# Fitting a nanobody to a bacterial DUF5666 domain

A protein surface that mixes charged, polar and oily groups poses a chemical dilemma. Covering its hydrophobic side chains is favorable, but doing so also strips water from their polar neighbors, which then need new partners. A nanobody (VHH) of 125 residues faced this problem on the strands, loops and helix of a bacterial DUF5666 domain-containing protein.

Target sequence: MQRLTLFAAGLVLSTGALAHHGWSEYQSDKPLDLSGTIEQAGYEQPHGFVRLKTADNKTWLVVLAPPSRMESRGLAREMLKPGQRATVHGYPHRSKSDELRAENITIEGKKTELR

Starting nanobody: QVQLVETGGGLVQTGGSLRLSCKASGRTFFIIIIGWFRQAPGKERDFVAKINWNFGATTYADSVKGRFTISRDNASNMVYLLMNNLKPEDTAVYYCAAAVNNSSGYLTPSAYNYWGQGTQVTVSS

In silico complex, binder last:
């Protein structure tokens, strides 16, 4: 089922049932900023991710964008590597306390918009 | 350190079905992809199917699309390969493999860091 097009204020945002981490699963009214060290990264469909270890010793699954969007916006696969420091701005999952979907990520001073 | 153990192989007639299981243990948090590969005698290990550990997205080799299904049980760290409508050319040792590093090529064995011991599948005419 596609997105309902009558979000007339918007335009096209777009899916099928449940398999993907859509933005509706995240608390858009409760943004978080996380800083930490990447323990692991993935750069594969449907979304890239980093596991980000923050100073309080918690590891977050940070959901990124599809590879094509990340590449087109200058976030290359090689920038996402273990040991790299990153800052993310995003929204926590409604039911998973260790998951956040990133609106942007900053690595070595370069901010990449992911939405 | 990820350990993988395959089970479920055996002898089956053409047209039959088998379900292979792969139990992952150890540092499973770091798995990015679980893949199934197969190796017939005298041949290289060929890609069969893969599943994204975190997000569940699947990819299949053309030769098995529509017949094989890879799935993951979130609670038990089990990955399954359900093989339907088996053919003699599906005869091989089947391997479960785990990738823990970021890579651009999860369709090849070199992208995978940990391997199970393999389980034999034999499809008789």
């Amino acid at each position: 089922m596609q997105r309902l097009t009558l979000f007339a204020a918007g335009l096209v945002l777009s899916t099928g049932a449940l398999a993907h981490h859509g933005w509706s699963e995240y608390q858009s009214d409760k943004p978080l900023d996380l800083s930490g060290t990447i323990e692991q990264a993935g750069y594969e469909q449907p979304h890239g991710f980093v596991r980000l270890k923050t100073a309080d010793n918690k590891t977050w699954l940070v959901v990124l964008a599809p590879p094509s969007r990340m590449e087109s916006r200058g976030l290359a696969r090689e920038m996402l590597k273990p040991g790299q420091r990153a800052t993310v701005h995003g929204y926590p999952h409604r039911s998973k306390s260790d998951e956040l979907r990133a609106e942007n990520i900053t690595i070595e001073g370069k901010k990449t918009e992911l939405r | 350190q990820v350990q993988l153990v395959e089970t479920g192989g055996g002898l089956v007639q053409t047209g039959g079905s088998l379900r292979l299981s792969c139990k992952a243990s150890g540092r499973t948090f770091f798995i990015i992809i679980i893949g199934w590969f197969r190796q017939a005698p005298g041949k290289e290990r060929d890609f069969v199917a893969k599943i994204n550990w975190n997000f569940g997205a699947t990819t299949y080799a053309d030769s098995v699309k529509g017949r094989f299904t890879i799935s993951r049980d979130n609670a038990s760290n089990m990955v399954y390969l359900l093989m339907n409508n088996l053919k003699p050319e599906d005869t091989a040792v089947y391997y479960c493999a785990a990738a823990v590093n970021n890579s651009s090529g999860y369709l090849t064995p070199s992208a995978y860091n940990y391997w199970g011991q393999g389980t034999q599948v034999t499809v008789s005419s």

All structures and binding changes described here were computed, and none was checked by experiment. Each step edited the template, meaning the best design so far, and was compared with it. Residues are numbered sequentially along each chain, not by an antibody scheme, and CDR1 to CDR3 are the nanobody's binding loops.

## 1. Ile31→Arg

Ile31→Arg, in CDR1, was predicted to weaken binding. A branched hydrocarbon gave way to a long cation, but neither the starting design nor the variant could be placed reliably on the target, so no contact explained the loss.

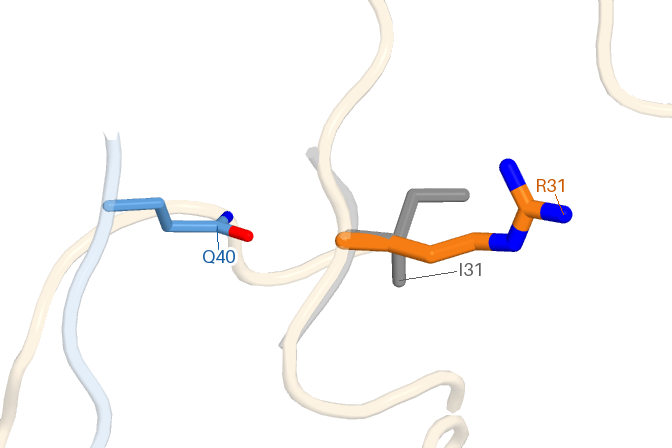
Ile31→Arg beside target Gln40, with the old side chain gray, the new one orange and target residues blue. Throughout, dashed lines are the polar contacts of just the one model drawn; the text follows the consensus of the predictions, so the two can differ.

## 2. Phe55→Gly and Ser104→Thr

In this binder, Phe55→Gly in CDR2 with Ser104→Thr in CDR3 reduced predicted binding. One edit removed an aromatic ring and the other added a methyl group. The binding geometry remained uncertain, and their effects could not be separated.

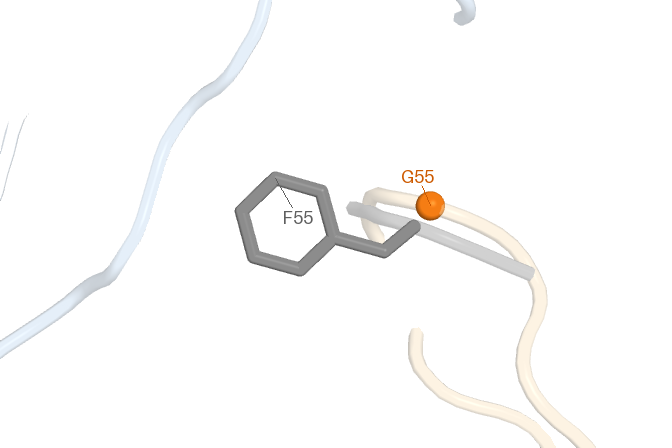
Phe55→Gly, with the old binder laid onto the new pose and no target residue near enough to draw.

## 3. Phe55→Lys

Phe55→Lys was computed to give a probably worse binder. Lysine offered a flexible, charged chain in place of a flat ring, though again there was no dependable complex to interpret.

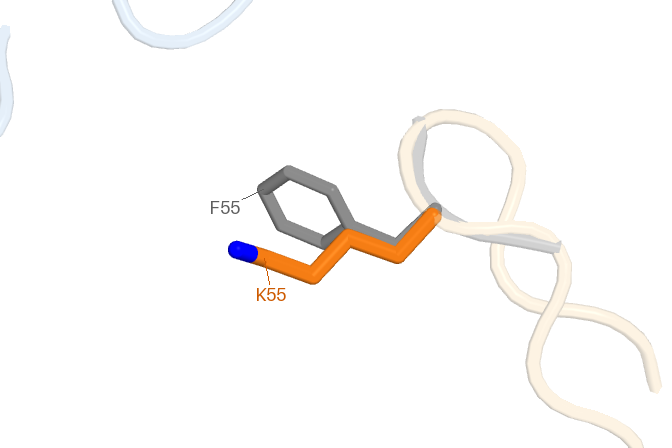
Phe55→Lys, with the old binder overlaid on the new pose and no target residue within drawing range.

## 4. Phe55→Glu

The Phe55→Glu variant's affinity was estimated to be lower than the template's. Its placement was also unresolved. Since both charges had now fared badly, losing the ring seemed a likelier cause than the sign of the charge.

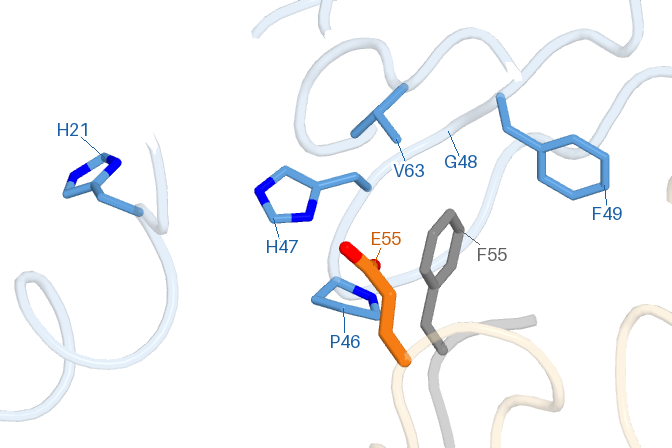
Phe55→Glu with target His21, Pro46, His47, Phe49 and Val63.

## 5. Tyr106→His

Tyr106→His, in CDR3, was evaluated next, and the variant was predicted to bind about as tightly as the template. One polar ring replaced another, with no trustworthy contacts to compare. The edit was not kept.

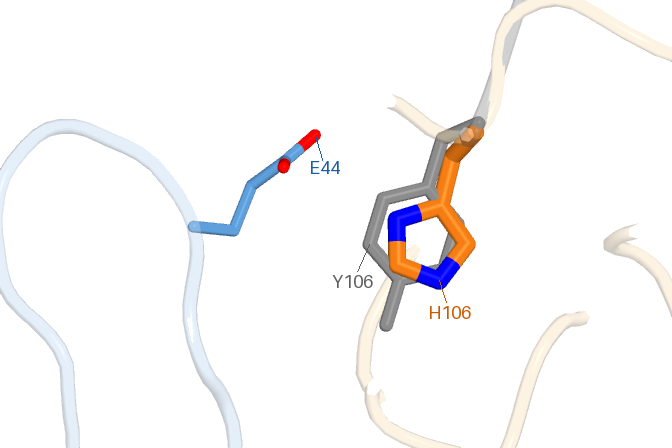
Tyr106→His near target Glu44, with the old binder laid onto the new pose.

## 6. Phe55→Pro

In the computational screen, Phe55→Pro was predicted to weaken binding. The orientation was still unsettled, but proline, which also restricts the backbone, was evidently no substitute for the aromatic ring. The starting design remained the template.

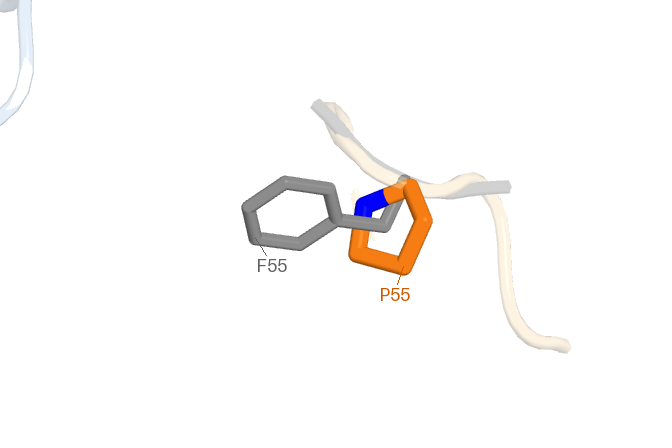
Phe55→Pro, with the old binder superposed on the new pose and no target residue close enough to show.

## 7. Asn102→Asp

Asn102→Asp, in CDR3, boosted predicted binding, and the variant became the template. For the first time, the complex was well defined. Asp102 lay against target Gly42, Tyr43 and Arg77, hydrogen-bonded to the Tyr43 backbone and formed a salt bridge with Arg77. Because asparagine and aspartate are nearly the same shape, the new negative charge plausibly helped anchor the loop.

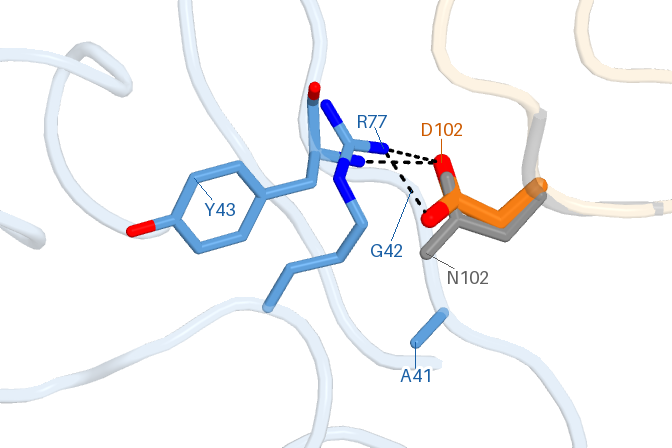
Asn102→Asp among target Ala41, Gly42, Tyr43 and Arg77, with the old binder laid onto the new pose.

## 8. Phe29→Arg and Asp102→Gln

Phe29→Arg in CDR1, together with Asp102→Gln, probably made a worse binder, according to the prediction. Arg29 kept a backbone hydrogen bond to target Arg51, but lost the ring's packing against that residue and target Thr59, and brought two positive charges together.

Gln102 still touched target Tyr43 and Arg77, but gave up the salt bridge and the Gly42 contact, and bonded to the backbone of Leu80 instead of Tyr43. Binder Asn54 also lost contact with target Leu61. Either edit could have been responsible, and both were dropped.

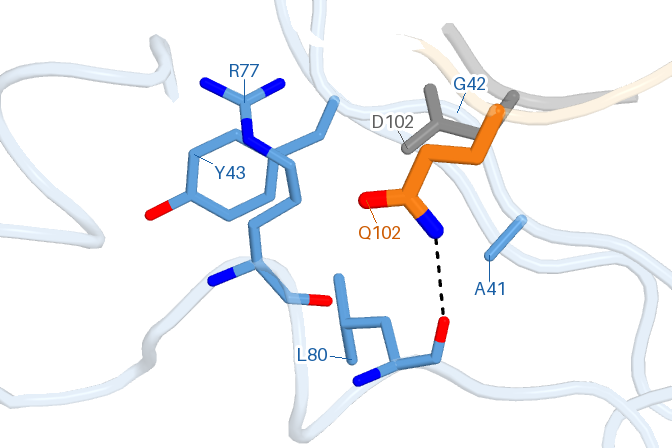
Asp102→Gln with target Ala41, Gly42, Tyr43, Arg77 and Leu80.

## 9. Ser104→Arg

The Ser104→Arg variant's estimated affinity was higher than the template's, and the edit was carried forward. Serine had only grazed target Arg77, whereas arginine rested against it, while binder Asp102 lost its contact with target Gly42. The added packing may have outweighed repulsion between the arginines, but these contacts did not fully explain the gain.

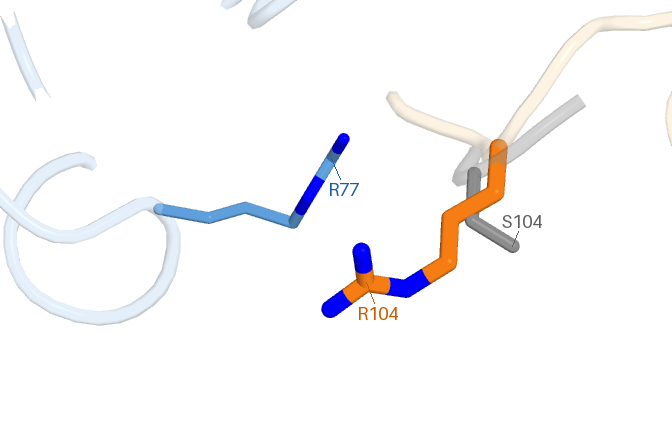
Ser104→Arg beside target Arg77.

## 10. Asn54→Val

This step tested Asn54→Val, in CDR2, which gave a tighter predicted binder and a new template. Asparagine had hydrogen-bonded to target Arg51 and touched Leu61. Valine surrendered that bond but nestled against both Phe49 and Leu61, suggesting that this oily patch of the target rewarded a compact hydrophobic group more than a polar one.

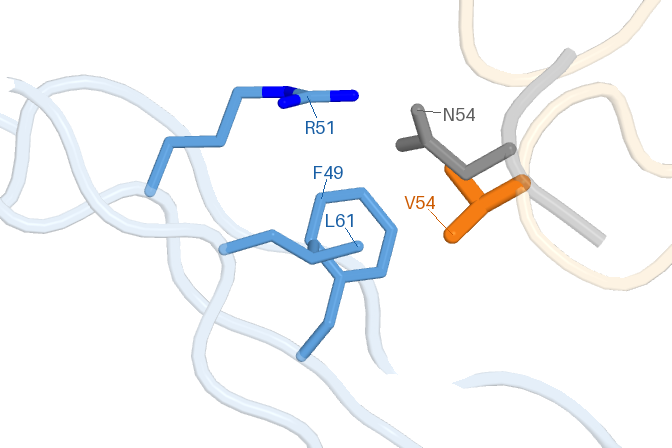
Asn54→Val with target Phe49, Arg51 and Leu61.

## 11. Gly56→Thr

Gly56→Thr, in CDR2, was predicted to leave binding essentially unchanged. Neither residue made a lasting contact with the target, consistent with the neutral result, and glycine stayed.

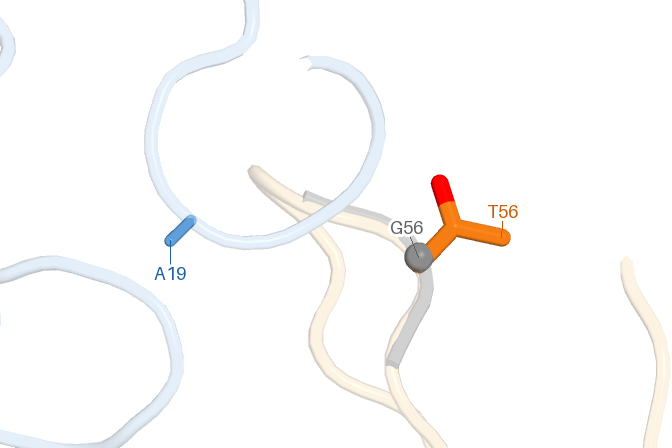
Gly56→Thr with target Ala19.

## 12. Arg104→Gln

In this binder, Arg104→Gln did not appreciably alter predicted binding. Glutamine only brushed target Arg77, shedding both packing and charge repulsion, which may have cancelled out. Arginine stayed in the template, although its positive charge appeared dispensable.

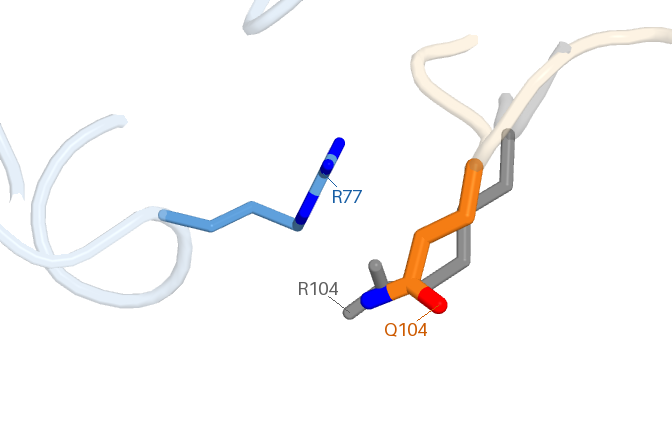
Arg104→Gln beside target Arg77.

## 13. Phe55→Arg and Tyr106→His

Phe55→Arg with Tyr106→His was computed to give a probably far worse binder, and the pair was rejected. In the template, Phe55 sat against target Pro46, His47, Phe49 and Val63, while Tyr106 leaned on target Glu44. The variant could no longer be positioned with any certainty. Earlier steps cast suspicion on replacing the ring in that largely nonpolar patch, but Tyr106→His had been tested alone only in the starting design, so the blame remained unassigned.

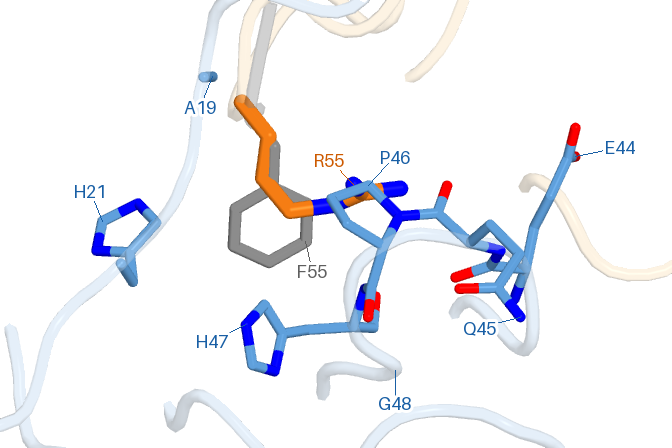
Phe55→Arg, with the variant laid onto the earlier design's pose near target Ala19, His21 and Glu44 through Gly48.

## 14. Ser103→Arg

The affinity of the Ser103→Arg variant was estimated to be close to the template's. In CDR3, the backbone of Ser103 had hydrogen-bonded to target Arg77, whereas arginine made only glancing contact with target Glu44 and Arg77. The exchange apparently mattered little, and serine was retained.

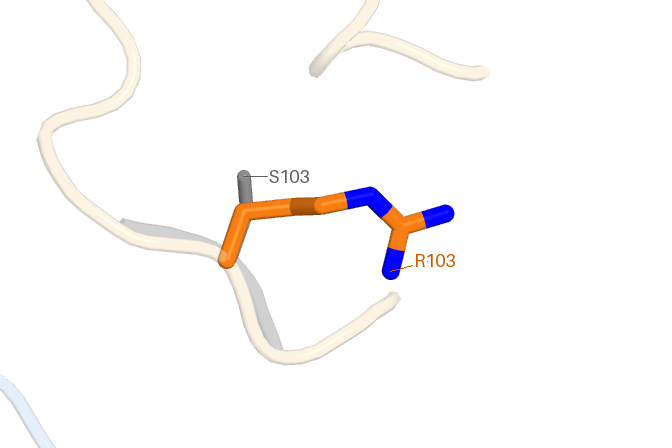
Ser103→Arg, with no target residue near enough to draw.

## 15. Phe29→Gln and Phe30→Tyr

Phe29→Gln and Phe30→Tyr were evaluated together in CDR1, and the result was a tighter predicted binder that became the template. Gln29 kept the backbone hydrogen bond to target Arg51 but lost the packing against Arg51 and Thr59.

Tyr30 preserved its backbone bond to target Gln40 and its contact with Arg51, no longer packed against Gln40, and gained a hydrogen bond to Glu39. Pairing a hydroxyl with a carboxylate offered a reasonable explanation, but neither edit was tested alone.

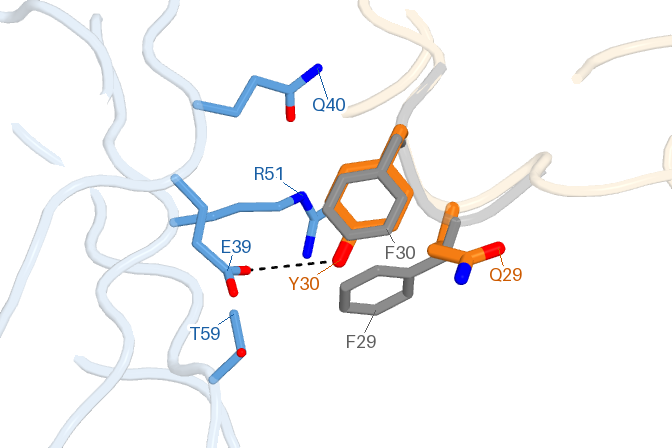
Phe30→Tyr and Phe29→Gln with target Glu39, Gln40, Arg51 and Thr59.

## 16. Ser103→Gly and Gly105→Ser

In the screen, Ser103→Gly with Gly105→Ser was predicted to weaken binding, and neither was kept. Gly103 retained the backbone bond to target Arg77, while Ser105 lost glycine's faint contact with target Glu44. The nanobody shifted, bringing its Phe55 against target His21. Relocating a glycine may have changed the shapes that CDR3 could comfortably adopt.

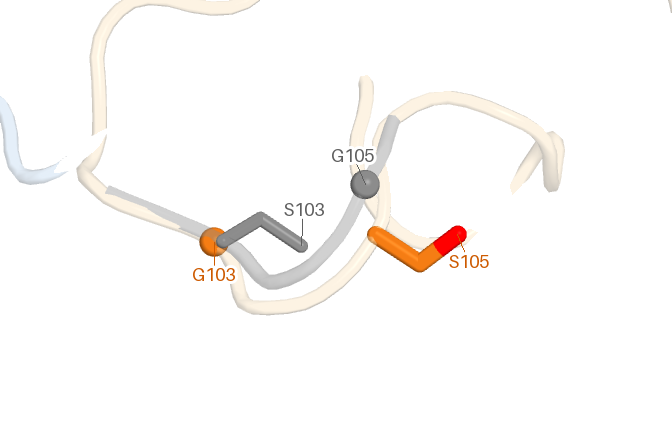
Ser103→Gly and Gly105→Ser, with the old binder overlaid on the new pose and no target residue within drawing range.

## 17. Ile32→Leu and Val100→Asn

Ile32→Leu in CDR1 with Val100→Asn in CDR3 sharply reduced predicted binding, so the template stood. The contacts did not reveal why: Leu32 still met target Gln40 and Phe49, and Asn100 kept the backbone bond to Gln40. Both edits removed β-branched side chains, which might have supported the loops' conformations.

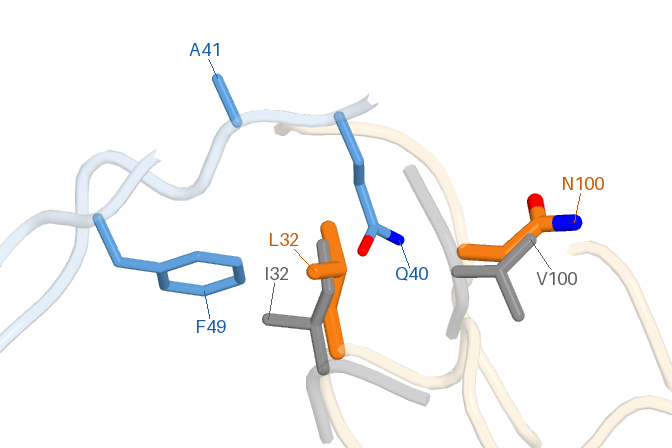
Ile32→Leu and Val100→Asn with target Gln40, Ala41 and Phe49.

## 18. Val54→Trp

Val54→Trp was predicted to make a probably much worse binder and was discarded. Tryptophan touched target Phe49 and Leu61, as valine had. Elsewhere, however, binder Gln29 traded its backbone bond to target Arg51 for simple packing, and binder Asp102 lost its packing against target Arg77. The bulky indole may have disturbed the fit of the other loops.

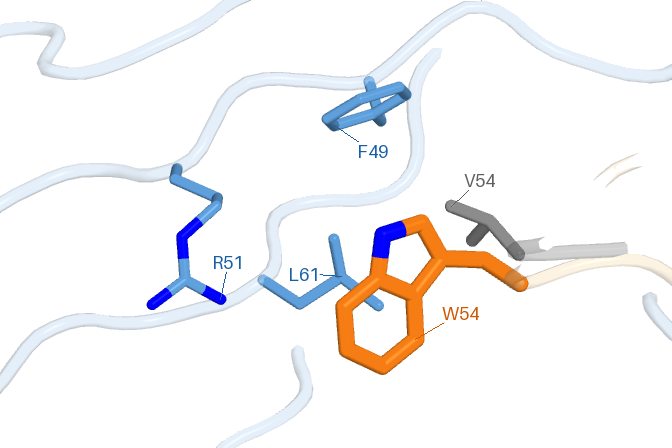
Val54→Trp with target Phe49, Arg51 and Leu61.

## What the target wanted from a binder

The best design emerged from step 15 and carried Phe29→Gln, Phe30→Tyr, Asn54→Val, Asn102→Asp and Ser104→Arg. It was predicted to bind far better than the starting nanobody, through a confidently modelled interface.

Final nanobody: QVQLVETGGGLVQTGGSLRLSCKASGRTQYIIIIGWFRQAPGKERDFVAKINWVFGATTYADSVKGRFTISRDNASNMVYLLMNNLKPEDTAVYYCAAAVNDSRGYLTPSAYNYWGQGTQVTVSS

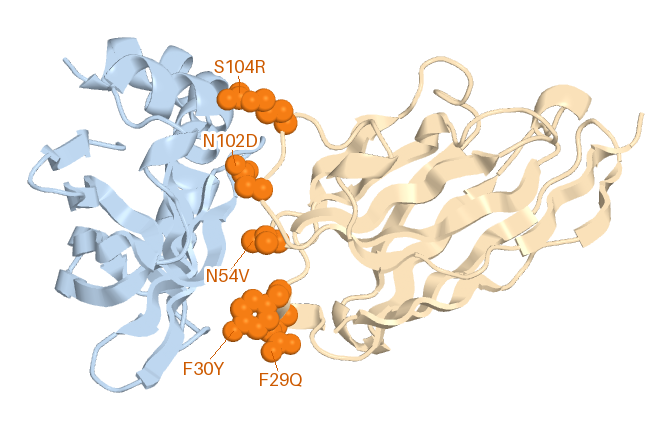
The final complex, with the target pale blue, the binder pale orange and side chains that differ from the start as orange spheres.

The predictions favored a hydrophobic center made of binder Ile32, Val54 and Phe55, gathered around target Phe49. Position 54 did best with a compact nonpolar side chain, and every variant lacking the ring at 55 fared worse.

Around that center, they favored matched polar partners, notably a short acid at binder position 102 for target Arg77 and the Tyr43 backbone. Binder Tyr30, introduced alongside Gln29, bonded to target Glu39, while the unedited Lys50 and Asn52 engaged target Glu44 and the Gln45 backbone, respectively. The binder's backbone held target Arg51 from position 29 and Gln40 from positions 30 and 100. Binder position 104 suited a long polar side chain: arginine formed a salt bridge with target Glu78 in the final model, although glutamine had done about as well earlier.

The predictions argued against charge or proline at binder position 55, tryptophan's bulk at 54 and arginine at 31. They also disfavored the paired edits that put a cation beside target Arg51 while removing the acid at 102, moved the CDR3 glycine, or replaced the β-branched residues at 32 and 100.